# Fitting a nanobody to a macro domain

A tyrosine on one helix offers its broad aromatic ring to the binding site of our target, the macro domain-containing protein of Gongylonema pulchrum. The site also takes in a strand, another helical stretch and charged loop residues.

Target sequence: MPDESAEFYENEGAGHCGPHFVYGSVTETQRAPSDNCDNALIVHVVDDSGSFGRGGVFDALRVKSQQVVDVYELAGKMGDLHVGDAHLVKNIAEELPITPLRQGSSFRNTGDDDDDDDEPTTSRQHSKWKVSAVLLVAQHYRKRDEISQDVLAKCLRKLASYAIDSGARSIHMPRIGYDKRNISWYAIERLICRILVARGIHTYIYYFNRRASTSAASDITPGKL

Starting nanobody: QVQLQESGGGLVQAGGSLTLSCAVSGLIFNVYNMGWFRQAPGKEREFVAAIRNVNDRTYYTDSVKGRFTISRDNAKNTVFLQMNSLKPEDTAVYYCAARFQTTMSVNLGESAYQYWGQGTQVTVSS

Predicted complex (target, then binder):
């Protein structure tokens, strides 16, 4: 990987539950050392059309689990896709999460080895987690170029309630709405922090393309939705 | 075709126990809420118990709470009703039902159940 920024993209205000800014595909989950959850939720925004989307994260989800596609399209067939709802597809995978590269620090192999208290246990190294998908119906199909902040907040509150009630307090999402002109990423990030992170939910924001790099993987073109 | 097949009904003495099973085929089982209903002779069908897909939360009508337990086995596409401390008033045809719901909203209305089994007779003698 040429010229990848040596420092990982990390919000300076990140706390115990994040937000954790990580590099990679949302469908290849990563787990921060502080995240002790056994279950992870992969989140993506969908419309209410009943036709599962294409490109970006949609394609990656399709490869990861045909069940996600089948359940979404079944919900459409049953007339059950309504803007403001969140749909759960349970147990789409069981996998060993990727350990993120060290956040906010450089590798060192010198005599000052301050990696000494990273309290990694063998359980973290060998601990698989169950992965479920949550589809946020945050768009009407006739307005795919927009995301309403109020609608997204409604979806996120339903997601938060489930994460708290079930103990699945590890939520993994792409940069929702990065490519939408009607809402800034800053506004979306504030919603995420207020609704998820502040309530003790580990929240990961996945950056697919390195913003400082000109290279991009063809099959991982960022699908902001 | 969607099929819900109940089994495990029969005659039992008051105070006894039965386990009802409902085998489900033709569905993506783990995206359906499952429920048990019952109908006594000359009475309307009534809700007995339900288990939600989303959070596995269980719900019971008051008259069976503490005596009946609903559970599900997603690997076997089967829902169960364990009935303990049976009373003559529990005599009814018991129906398994399925409702598609993957939303995180709570809606327990029985009118939303799309698929029904044929029923199994439970008779509790005194």
């Amino acid at each position: 990987m040429p010229d990848e920024s040596a420092e990982f993209y990390e919000n300076e205000g990140a706390g115990h539950c994040g937000p954790h800014f990580v590099y990679g595909s949302v469908t290849e989950t990563q787990r921060a050392p502080s995240d002790n959850c056994d279950n992870a939720l992969i989140v993506h925004v969908v419309d209410d059309s009943g036709s599962f989307g294409r490109g970006g994260v949609f394609d990656a989800l399709r490869v990861k689990s045909q069940q996600v596609v089948d359940v979404y399209e079944l919900a459409g067939k049953m007339g059950d896709l309504h803007v403001g709802d969140a749909h759960l597809v349970k147990n789409i995978a069981e996998e060993l999460p990727i350990t993120p590269l060290r956040q906010g620090s450089s590798f060192r192999n010198t005599g000052d080895d301050d990696d000494d208290d990273d309290e990694p246990t063998t359980s973290r190294q060998h601990s698989k987690w169950k992965v479920s998908a949550v589809l946020l119906v945050a768009q009407h199909y006739r307005k795919r170029d927009e995301i309403s902040q109020d609608v997204l907040a409604k979806c996120l509150r339903k997601l938060a309630s489930y994460a708290i009630d079930s103990g699945a307090r590890s939520i993994h999402m792409p940069r929702i709405g990065y490519d939408k002109r009607n809402i800034s990423w800053y506004a979306i990030e504030r919603l995420i922090c207020r609704i998820l992170v502040a309530r003790g939910i580990h929240t990961y924001i996945y950056y697919f393309n390195r913003r400082a790099s000109t290279s991009a993987a063809s099959d991982i073109t960022p699908g902001k939705l | 075709q969607v099929q819900l097949q109940e089994s495990g009904g029969g005659l039992v003495q008051a105070g006894g126990s039965l386990t009802l099973s409902c085998a489900v085929s033709g569905l993506i089982f783990n995206v359906y809420n499952m429920g048990w209903f019952r109908q006594a002779p000359g009475k309307e069908r009534e809700f007995v118990a339900a288990i939600r897909n989303v959070n596995d939360r269980t719900y019971y009508t008051d008259s069976v709470k503490g005596r009946f337990t609903i559970s599900r086995d997603n690997a076997k596409n089967t829902v169960f009703l364990q009935m303990n401390s049976l009373k003559p008033e529990d005599t009814a045809v018991y129906y398994c039902a399925a409702r598609f719901q993957t939303t995180m909203s709570v809606n327990l209305g029985e009118s939303a159940y799309q698929y029904w089994g044929q029923g199994t007779q439970v008779t509790v003698s005194s």

Every structure and binding outcome here is a computed prediction, not a measurement.

The binder's CDR3 loop makes most of the starting contacts: Phe100 lies against a target helix, while Thr102, Thr103 and Met104 follow the strand. CDR1 meets target Val71, and CDR2 reaches target Leu88, Lys90 and Tyr162. Each trial makes substitutions in the parent sequence, meaning the best binder so far.

## Asn30→Ser + Val54→Leu + Met104→Gly

Problem: Is this variant predicted to bind more tightly or more loosely than the parent sequence?

Solution: Far more loosely, with no reliable pose. Met104 had a backbone hydrogen bond to target Ala86 and nestled among target Leu88, Val134, Lys158 and Tyr162. Glycine removes that side chain, while leucine enlarges Val54 beside the same patch. Either could matter; Asn30 only grazed the target.

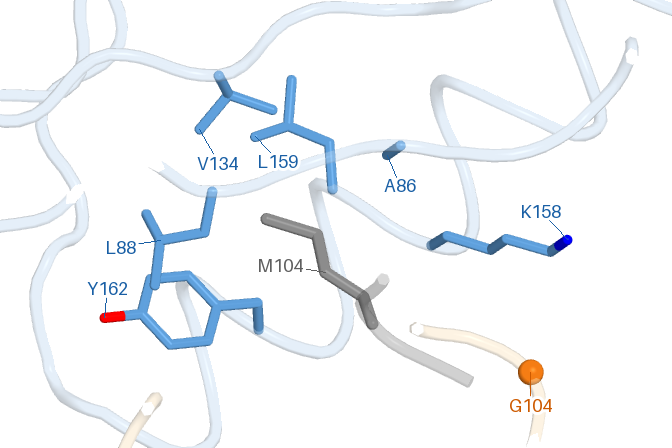
Met104→Gly laid onto the earlier pose near target Leu88, Val134 and Tyr162, with the old side chain gray, the new residue orange and the target blue. In every panel, a dashed line is a polar contact in that particular model; the text goes by what most predictions agree on, which may be fewer bonds.

## Phe100→Thr + Gln101→Ala

Problem: Does this pair improve or worsen predicted binding?

Solution: It worsens it greatly, and the binder cannot be placed with confidence. The Phe100 ring covered target Leu74, Ala75, Met78 and Asp80, whereas Gln101 only brushed that aspartate. Threonine is probably too small and polar for this mostly hydrophobic surface.

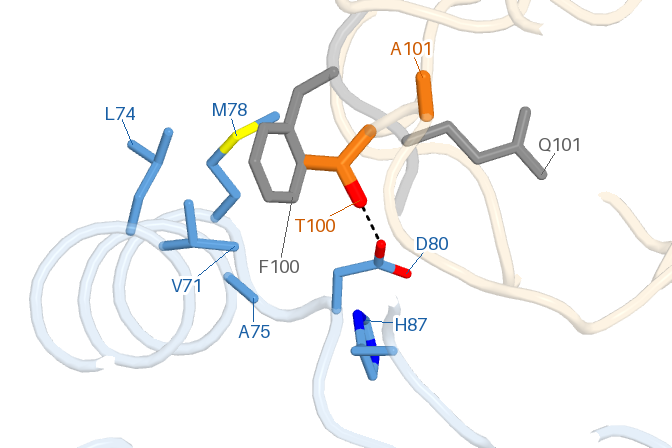
Phe100→Thr + Gln101→Ala beside target Leu74, Ala75, Met78 and Asp80.

## Val31→Gly + Asn55→Ala + Tyr115→Phe

Problem: Do these substitutions favour or disfavour modelled binding?

Solution: They disfavour it. Glycine gives up the hydrophobic contact of CDR1's Val31 with target Val71, and the other two positions lose faint contacts. Binder Thr103 also leaves target Asp85. New packing by binder Ile28 and Thr102 apparently does not compensate.

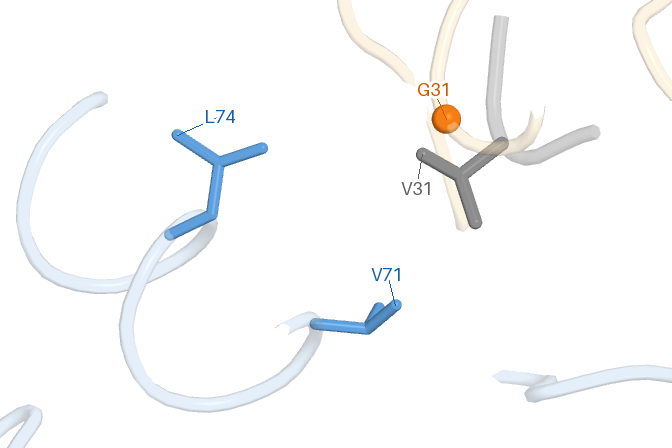
Val31→Gly beside target Val71 and Leu74.

## Tyr32→Ser + Asn53→Phe + Val54→Met

Problem: Which is expected to bind more tightly, this variant or the parent sequence?

Solution: The parent sequence, by far; the variant has no dependable pose. In CDR2, Asn53 made a backbone hydrogen bond to target Lys90, and Val54 rested on target Leu88 and Tyr162. Bulkier replacements may crowd this region, although losing Tyr32, at the interface's edge, could contribute.

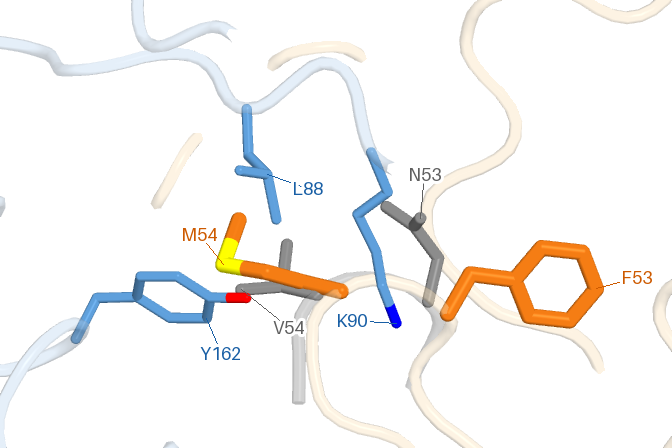
Asn53→Phe + Val54→Met laid onto the earlier pose near target Leu88, Lys90 and Tyr162.

## Thr102→Ser + Thr103→Ser

Problem: Could two serines give the binder a tighter hold?

Solution: No, a much looser hold is predicted, with no convincing placement. Thr102 hydrogen-bonded to target His87 and paired backbones with target Leu88, while Thr103 lay against target Asp85 and His87. Serine keeps the hydroxyl but lacks threonine's methyl branch, which may aid packing and keep the loop extended along the strand.

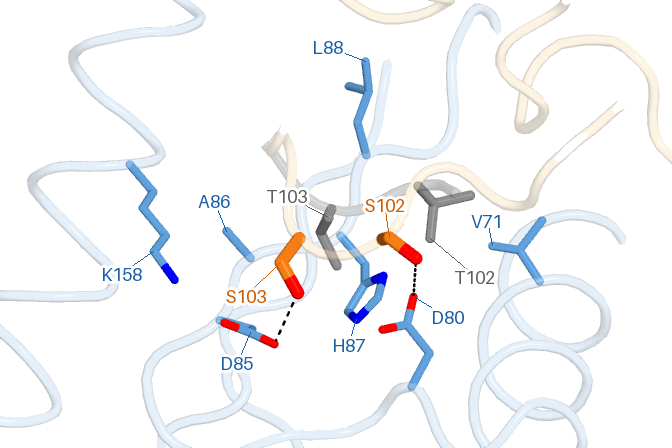
Thr102→Ser + Thr103→Ser beside target Asp85, His87 and Leu88.

## Met104→Trp + Gly109→Ala

Problem: Should we expect tighter or looser binding from this pair?

Solution: Tighter binding is predicted, and the variant becomes the parent sequence. Trp104 contacts target Ala86, Leu88, Lys158 and Tyr162, exchanging methionine's backbone bond with Ala86 for a hydrogen bond to the backbone of Lys158. Its large ring and NH donor plausibly suit this patch. Position 109 makes no lasting contact, but could influence loop shape.

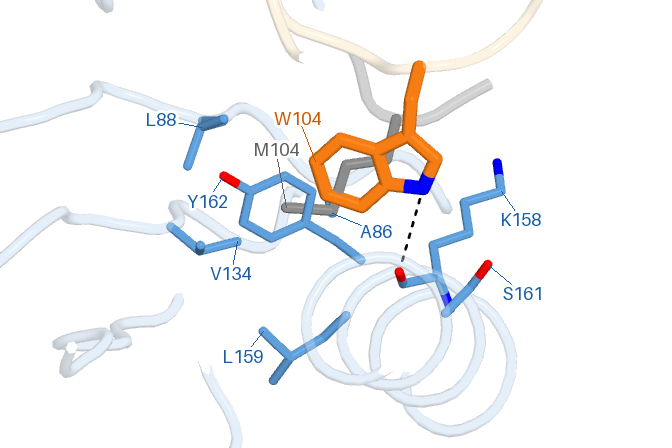
Met104→Trp among target Ala86, Leu88, Lys158 and Tyr162.

## Thr102→Ser + Trp104→Leu

Problem: Is computed binding improved or worsened here?

Solution: It is much worsened. Ser102 keeps threonine's contacts, but neighbouring Thr103 loses target Asp85. Leu104 regains the backbone bond to target Ala86 while giving up target Leu88 and the hydrogen bond to target Lys158. Binder Arg57 even gains a salt bridge to target Asp165, so the contacts do not explain so large a decline.

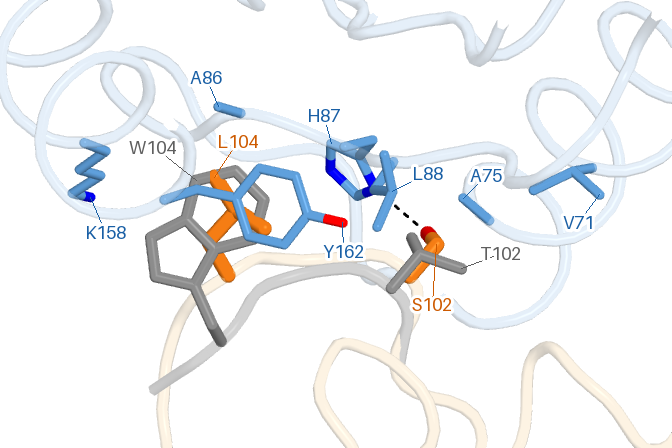
Thr102→Ser + Trp104→Leu near target Ala86, His87, Leu88 and Tyr162.

## Val54→Leu + Thr102→Tyr

Problem: Does the prediction favour or disfavour this pair?

Solution: It strongly disfavours it, yielding no trustworthy pose. Val54 and Thr102 both met target Leu88, through packing and backbone pairing respectively. Both replacements add bulk, and a tyrosine ring may not fit so near the strand.

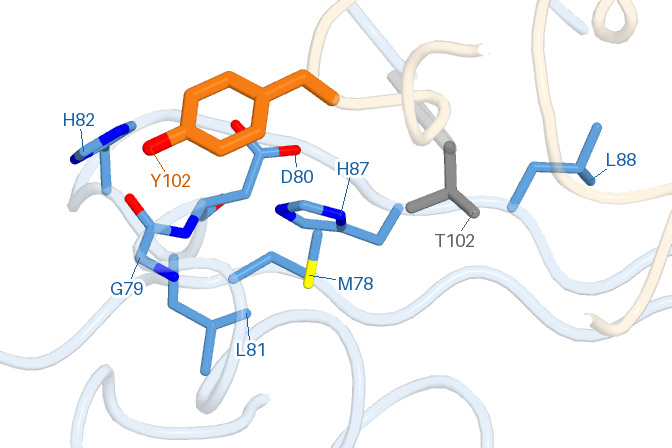
Thr102→Tyr laid onto the earlier pose near target Asp80, His87 and Leu88.

## Tyr32→Leu + Trp104→Phe + Tyr115→Val

Problem: Between this variant and the parent sequence, which has the tighter predicted binding?

Solution: The parent sequence, by a wide margin. Phe104 keeps tryptophan's packing partners and adds target Val134, but has no ring NH to bond with the backbone of target Lys158. Leu32 and Val115 make no lasting contact, and binder Gln114 loses target Met78. The cause could lie in any of the three substitutions.

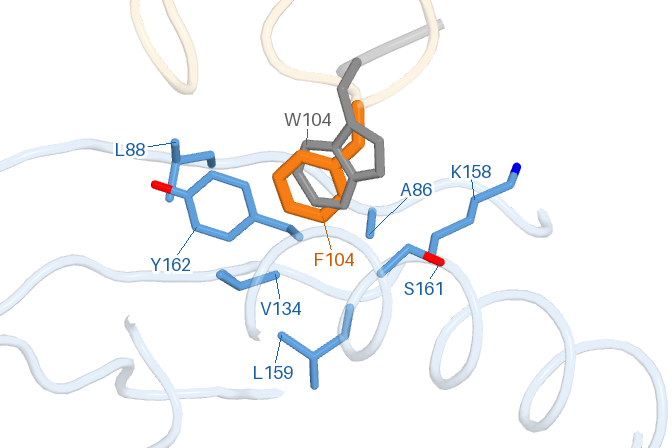
Trp104→Phe among target Leu88, Val134, Lys158 and Tyr162.

## Arg57→Lys + Glu110→Pro

Problem: Could this pair tighten the binder's hold?

Solution: No, the modelled hold stays similar, and the parent sequence is kept. Neither position 57 in CDR2 nor 110 in CDR3 consistently touches the target, before or after, which fits a neutral result.

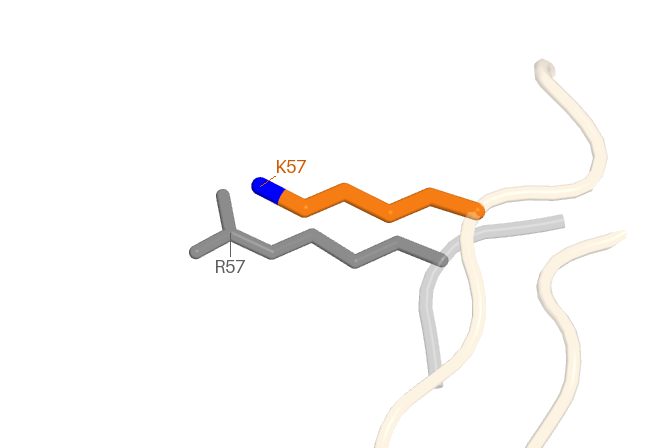
Arg57→Lys, with no target residue near enough to draw.

## Thr102→His + Gln114→Phe

Problem: Does this variant bind more tightly or more loosely in the model?

Solution: Much more loosely, and its position is uncertain. Histidine puts a ring where compact Thr102 met target His87 and Leu88, possibly disturbing the backbone pairing. Phenylalanine also replaces the glutamine that leaned on target Met78, so the blame cannot be assigned.

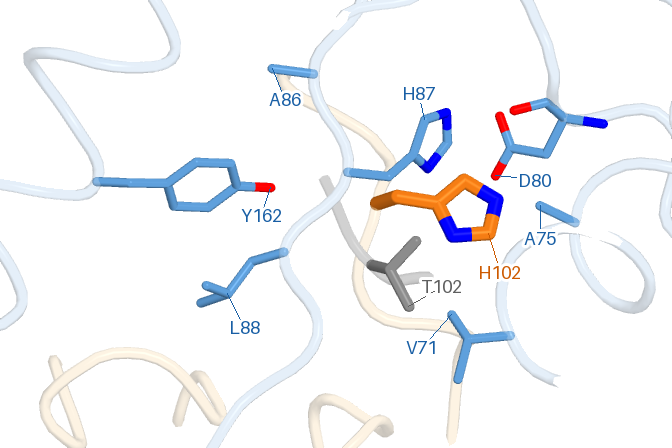
Thr102→His beside target Asp80, His87 and Leu88.

## Arg57→Lys + Gln101→Gly

Problem: Do these substitutions improve or worsen expected binding?

Solution: They improve it, and both pass into the parent sequence. The contacts do not show why. Lys57 has no stable partner, position 101 still just brushes target Asp80, and Trp104 actually loses target Leu88 and Lys158. Glycine may let CDR3 bend more comfortably, but it is not tested alone.

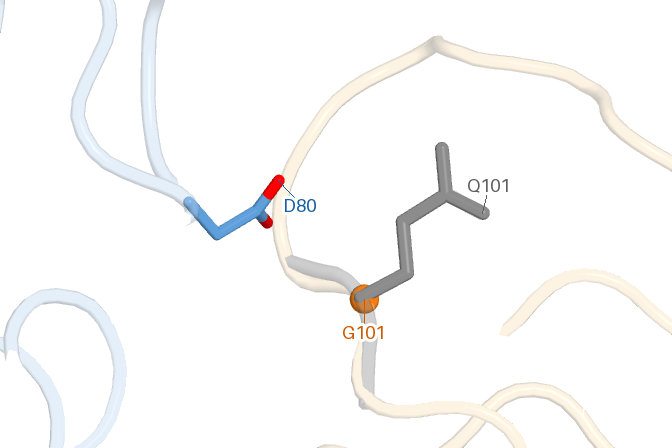
Gln101→Gly beside target Asp80.

## Asn30→Ser + Val54→Leu + Trp104→Leu

Problem: Is predicted binding favoured or disfavoured by this trio?

Solution: Disfavoured. Leu104 retains target Tyr162 but loses target Ala86. Leu54 still meets target Leu88 and gains a backbone hydrogen bond to target Lys90, while binder Asn53 loses its own and position 30 no longer grazes that lysine. Thinner packing and a shifted CDR2 may both contribute.

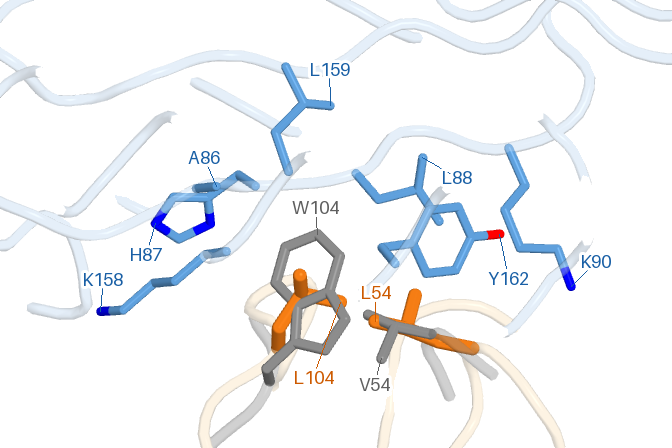
Val54→Leu + Trp104→Leu near target Ala86, Leu88, Lys90 and Tyr162.

## Thr102→Asn + Thr103→Asp + Trp104→His

Problem: Which binds more tightly in the model, this variant or the parent sequence?

Solution: The parent sequence, by far; no credible complex emerges for the variant. Asp103 puts a negative charge where threonine touched target Asp85, inviting repulsion. Asn102 may fit target His87 poorly, and His104 offers target Ala86 and Tyr162 a smaller, more polar ring.

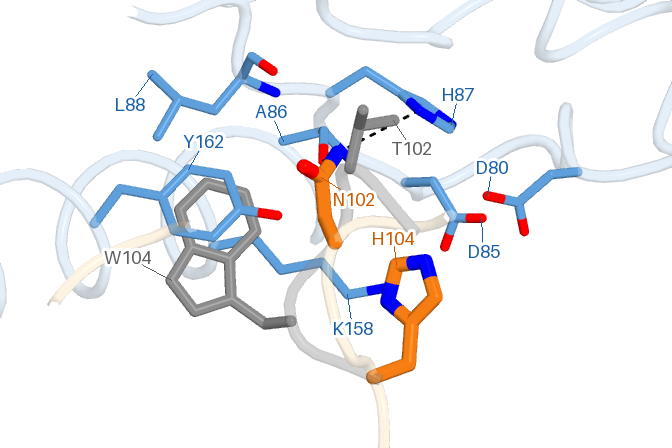
Thr102→Asn + Trp104→His near target Ala86, His87, Leu88 and Tyr162.

## Phe100→Met + Thr102→Leu

Problem: Might these two substitutions give a firmer hold?

Solution: No, the computed hold is far looser, without a reliable pose. Methionine lacks the flat ring that covered target Leu74 and Met78, and leucine has no hydroxyl to offer target His87. Hydrophobicity alone seems insufficient for this pair.

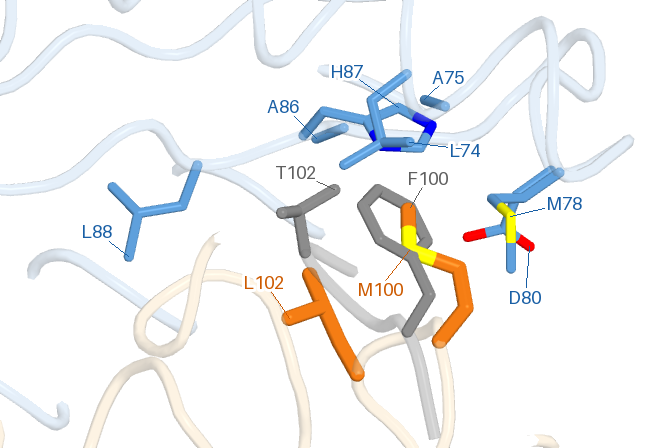
Phe100→Met + Thr102→Leu laid onto the earlier pose near target Leu74, Met78 and His87.

## Asn30→Ser + Trp104→Gly

Problem: Is tighter or looser binding predicted for this variant?

Solution: Neither; it does about as well, and the parent sequence stays. Tryptophan's packing disappears, but the Gly104 backbone hydrogen-bonds to target Tyr162, and binder Val54 trades target Leu88 for that tyrosine. Ser30 makes no lasting contact. Serine and glycine also occupied these positions in the first trial, suggesting that its loss involved Val54→Leu or the different parent sequence.

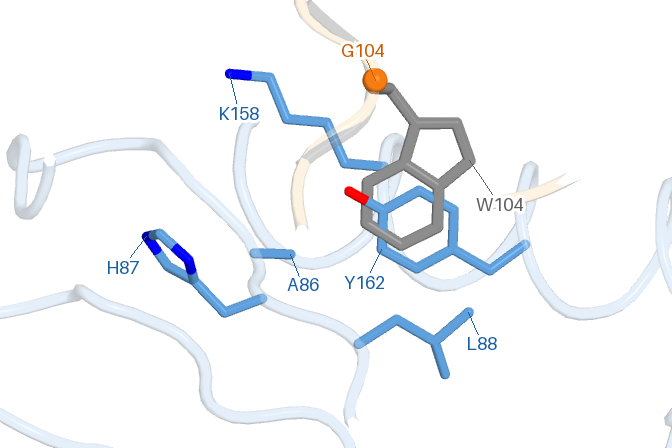
Trp104→Gly near target Ala86, Leu88, Lys158 and Tyr162.

## Tyr32→Leu + Trp104→Leu + Glu110→Pro

Problem: Does this combination improve or worsen modelled binding?

Solution: It improves it, and all three substitutions are kept. Leu104 gives up target Ala86 but lies against target Lys158 and Tyr162, with a backbone hydrogen bond to the latter. Binder Val54 gains target Tyr162, and binder Asn55 gains target Asp165. Leu32 and Pro110 have no stable partners. Since Leu104 also appeared in two poorer variants, its value probably depends on the surrounding sequence.

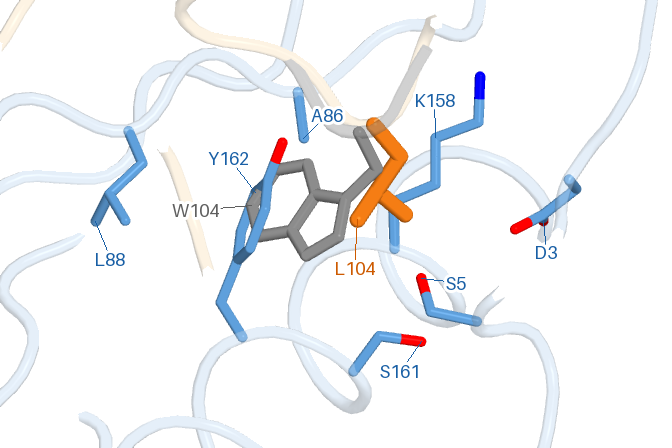
Trp104→Leu beside target Lys158, Ser161 and Tyr162.

## The resulting design

The best design overall carries Tyr32→Leu + Arg57→Lys + Gln101→Gly + Met104→Leu + Gly109→Ala + Glu110→Pro. It is predicted to bind far better than the starting nanobody, with a confidently modelled interface.

Final sequence: QVQLQESGGGLVQAGGSLTLSCAVSGLIFNVLNMGWFRQAPGKEREFVAAIRNVNDKTYYTDSVKGRFTISRDNAKNTVFLQMNSLKPEDTAVYYCAARFGTTLSVNLAPSAYQYWGQGTQVTVSS

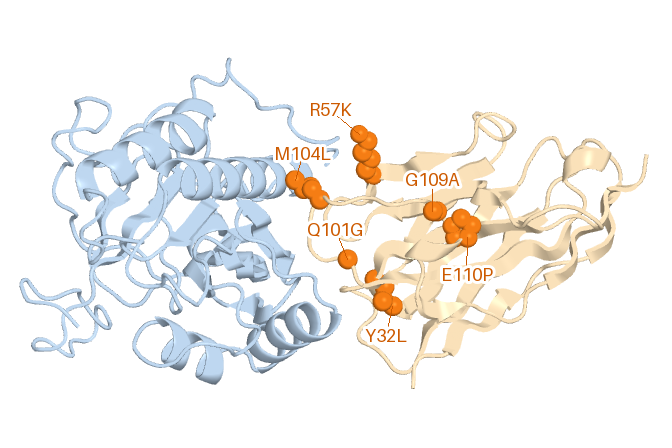
The final complex, with the target pale blue, the binder pale orange and side chains that differ from the start as orange spheres.

## What this target wants

The predictions favour keeping the binder's CDR3 core: aromatic Phe100 on target Leu74, Ala75 and Met78, and small, branched, hydroxyl-bearing Thr102 and Thr103 along the strand around target His87. Every variant altering this core fares far worse, though none changes just one residue.

Around it, they favour compact hydrophobic residues, with Val31 on target Val71 and Val54 on target Leu88 and Tyr162. Polar Asn30 and Asn53 hydrogen-bond to target Lys90, and Asn55 to target Asp165. Binder position 104 is more adaptable: tryptophan, leucine and even glycine can engage target Tyr162 in a suitable sequence.

The predictions argue against removing the binder's ring at 100, replacing either threonine, stripping the side chain from 31 or adding bulk at 53 and 54.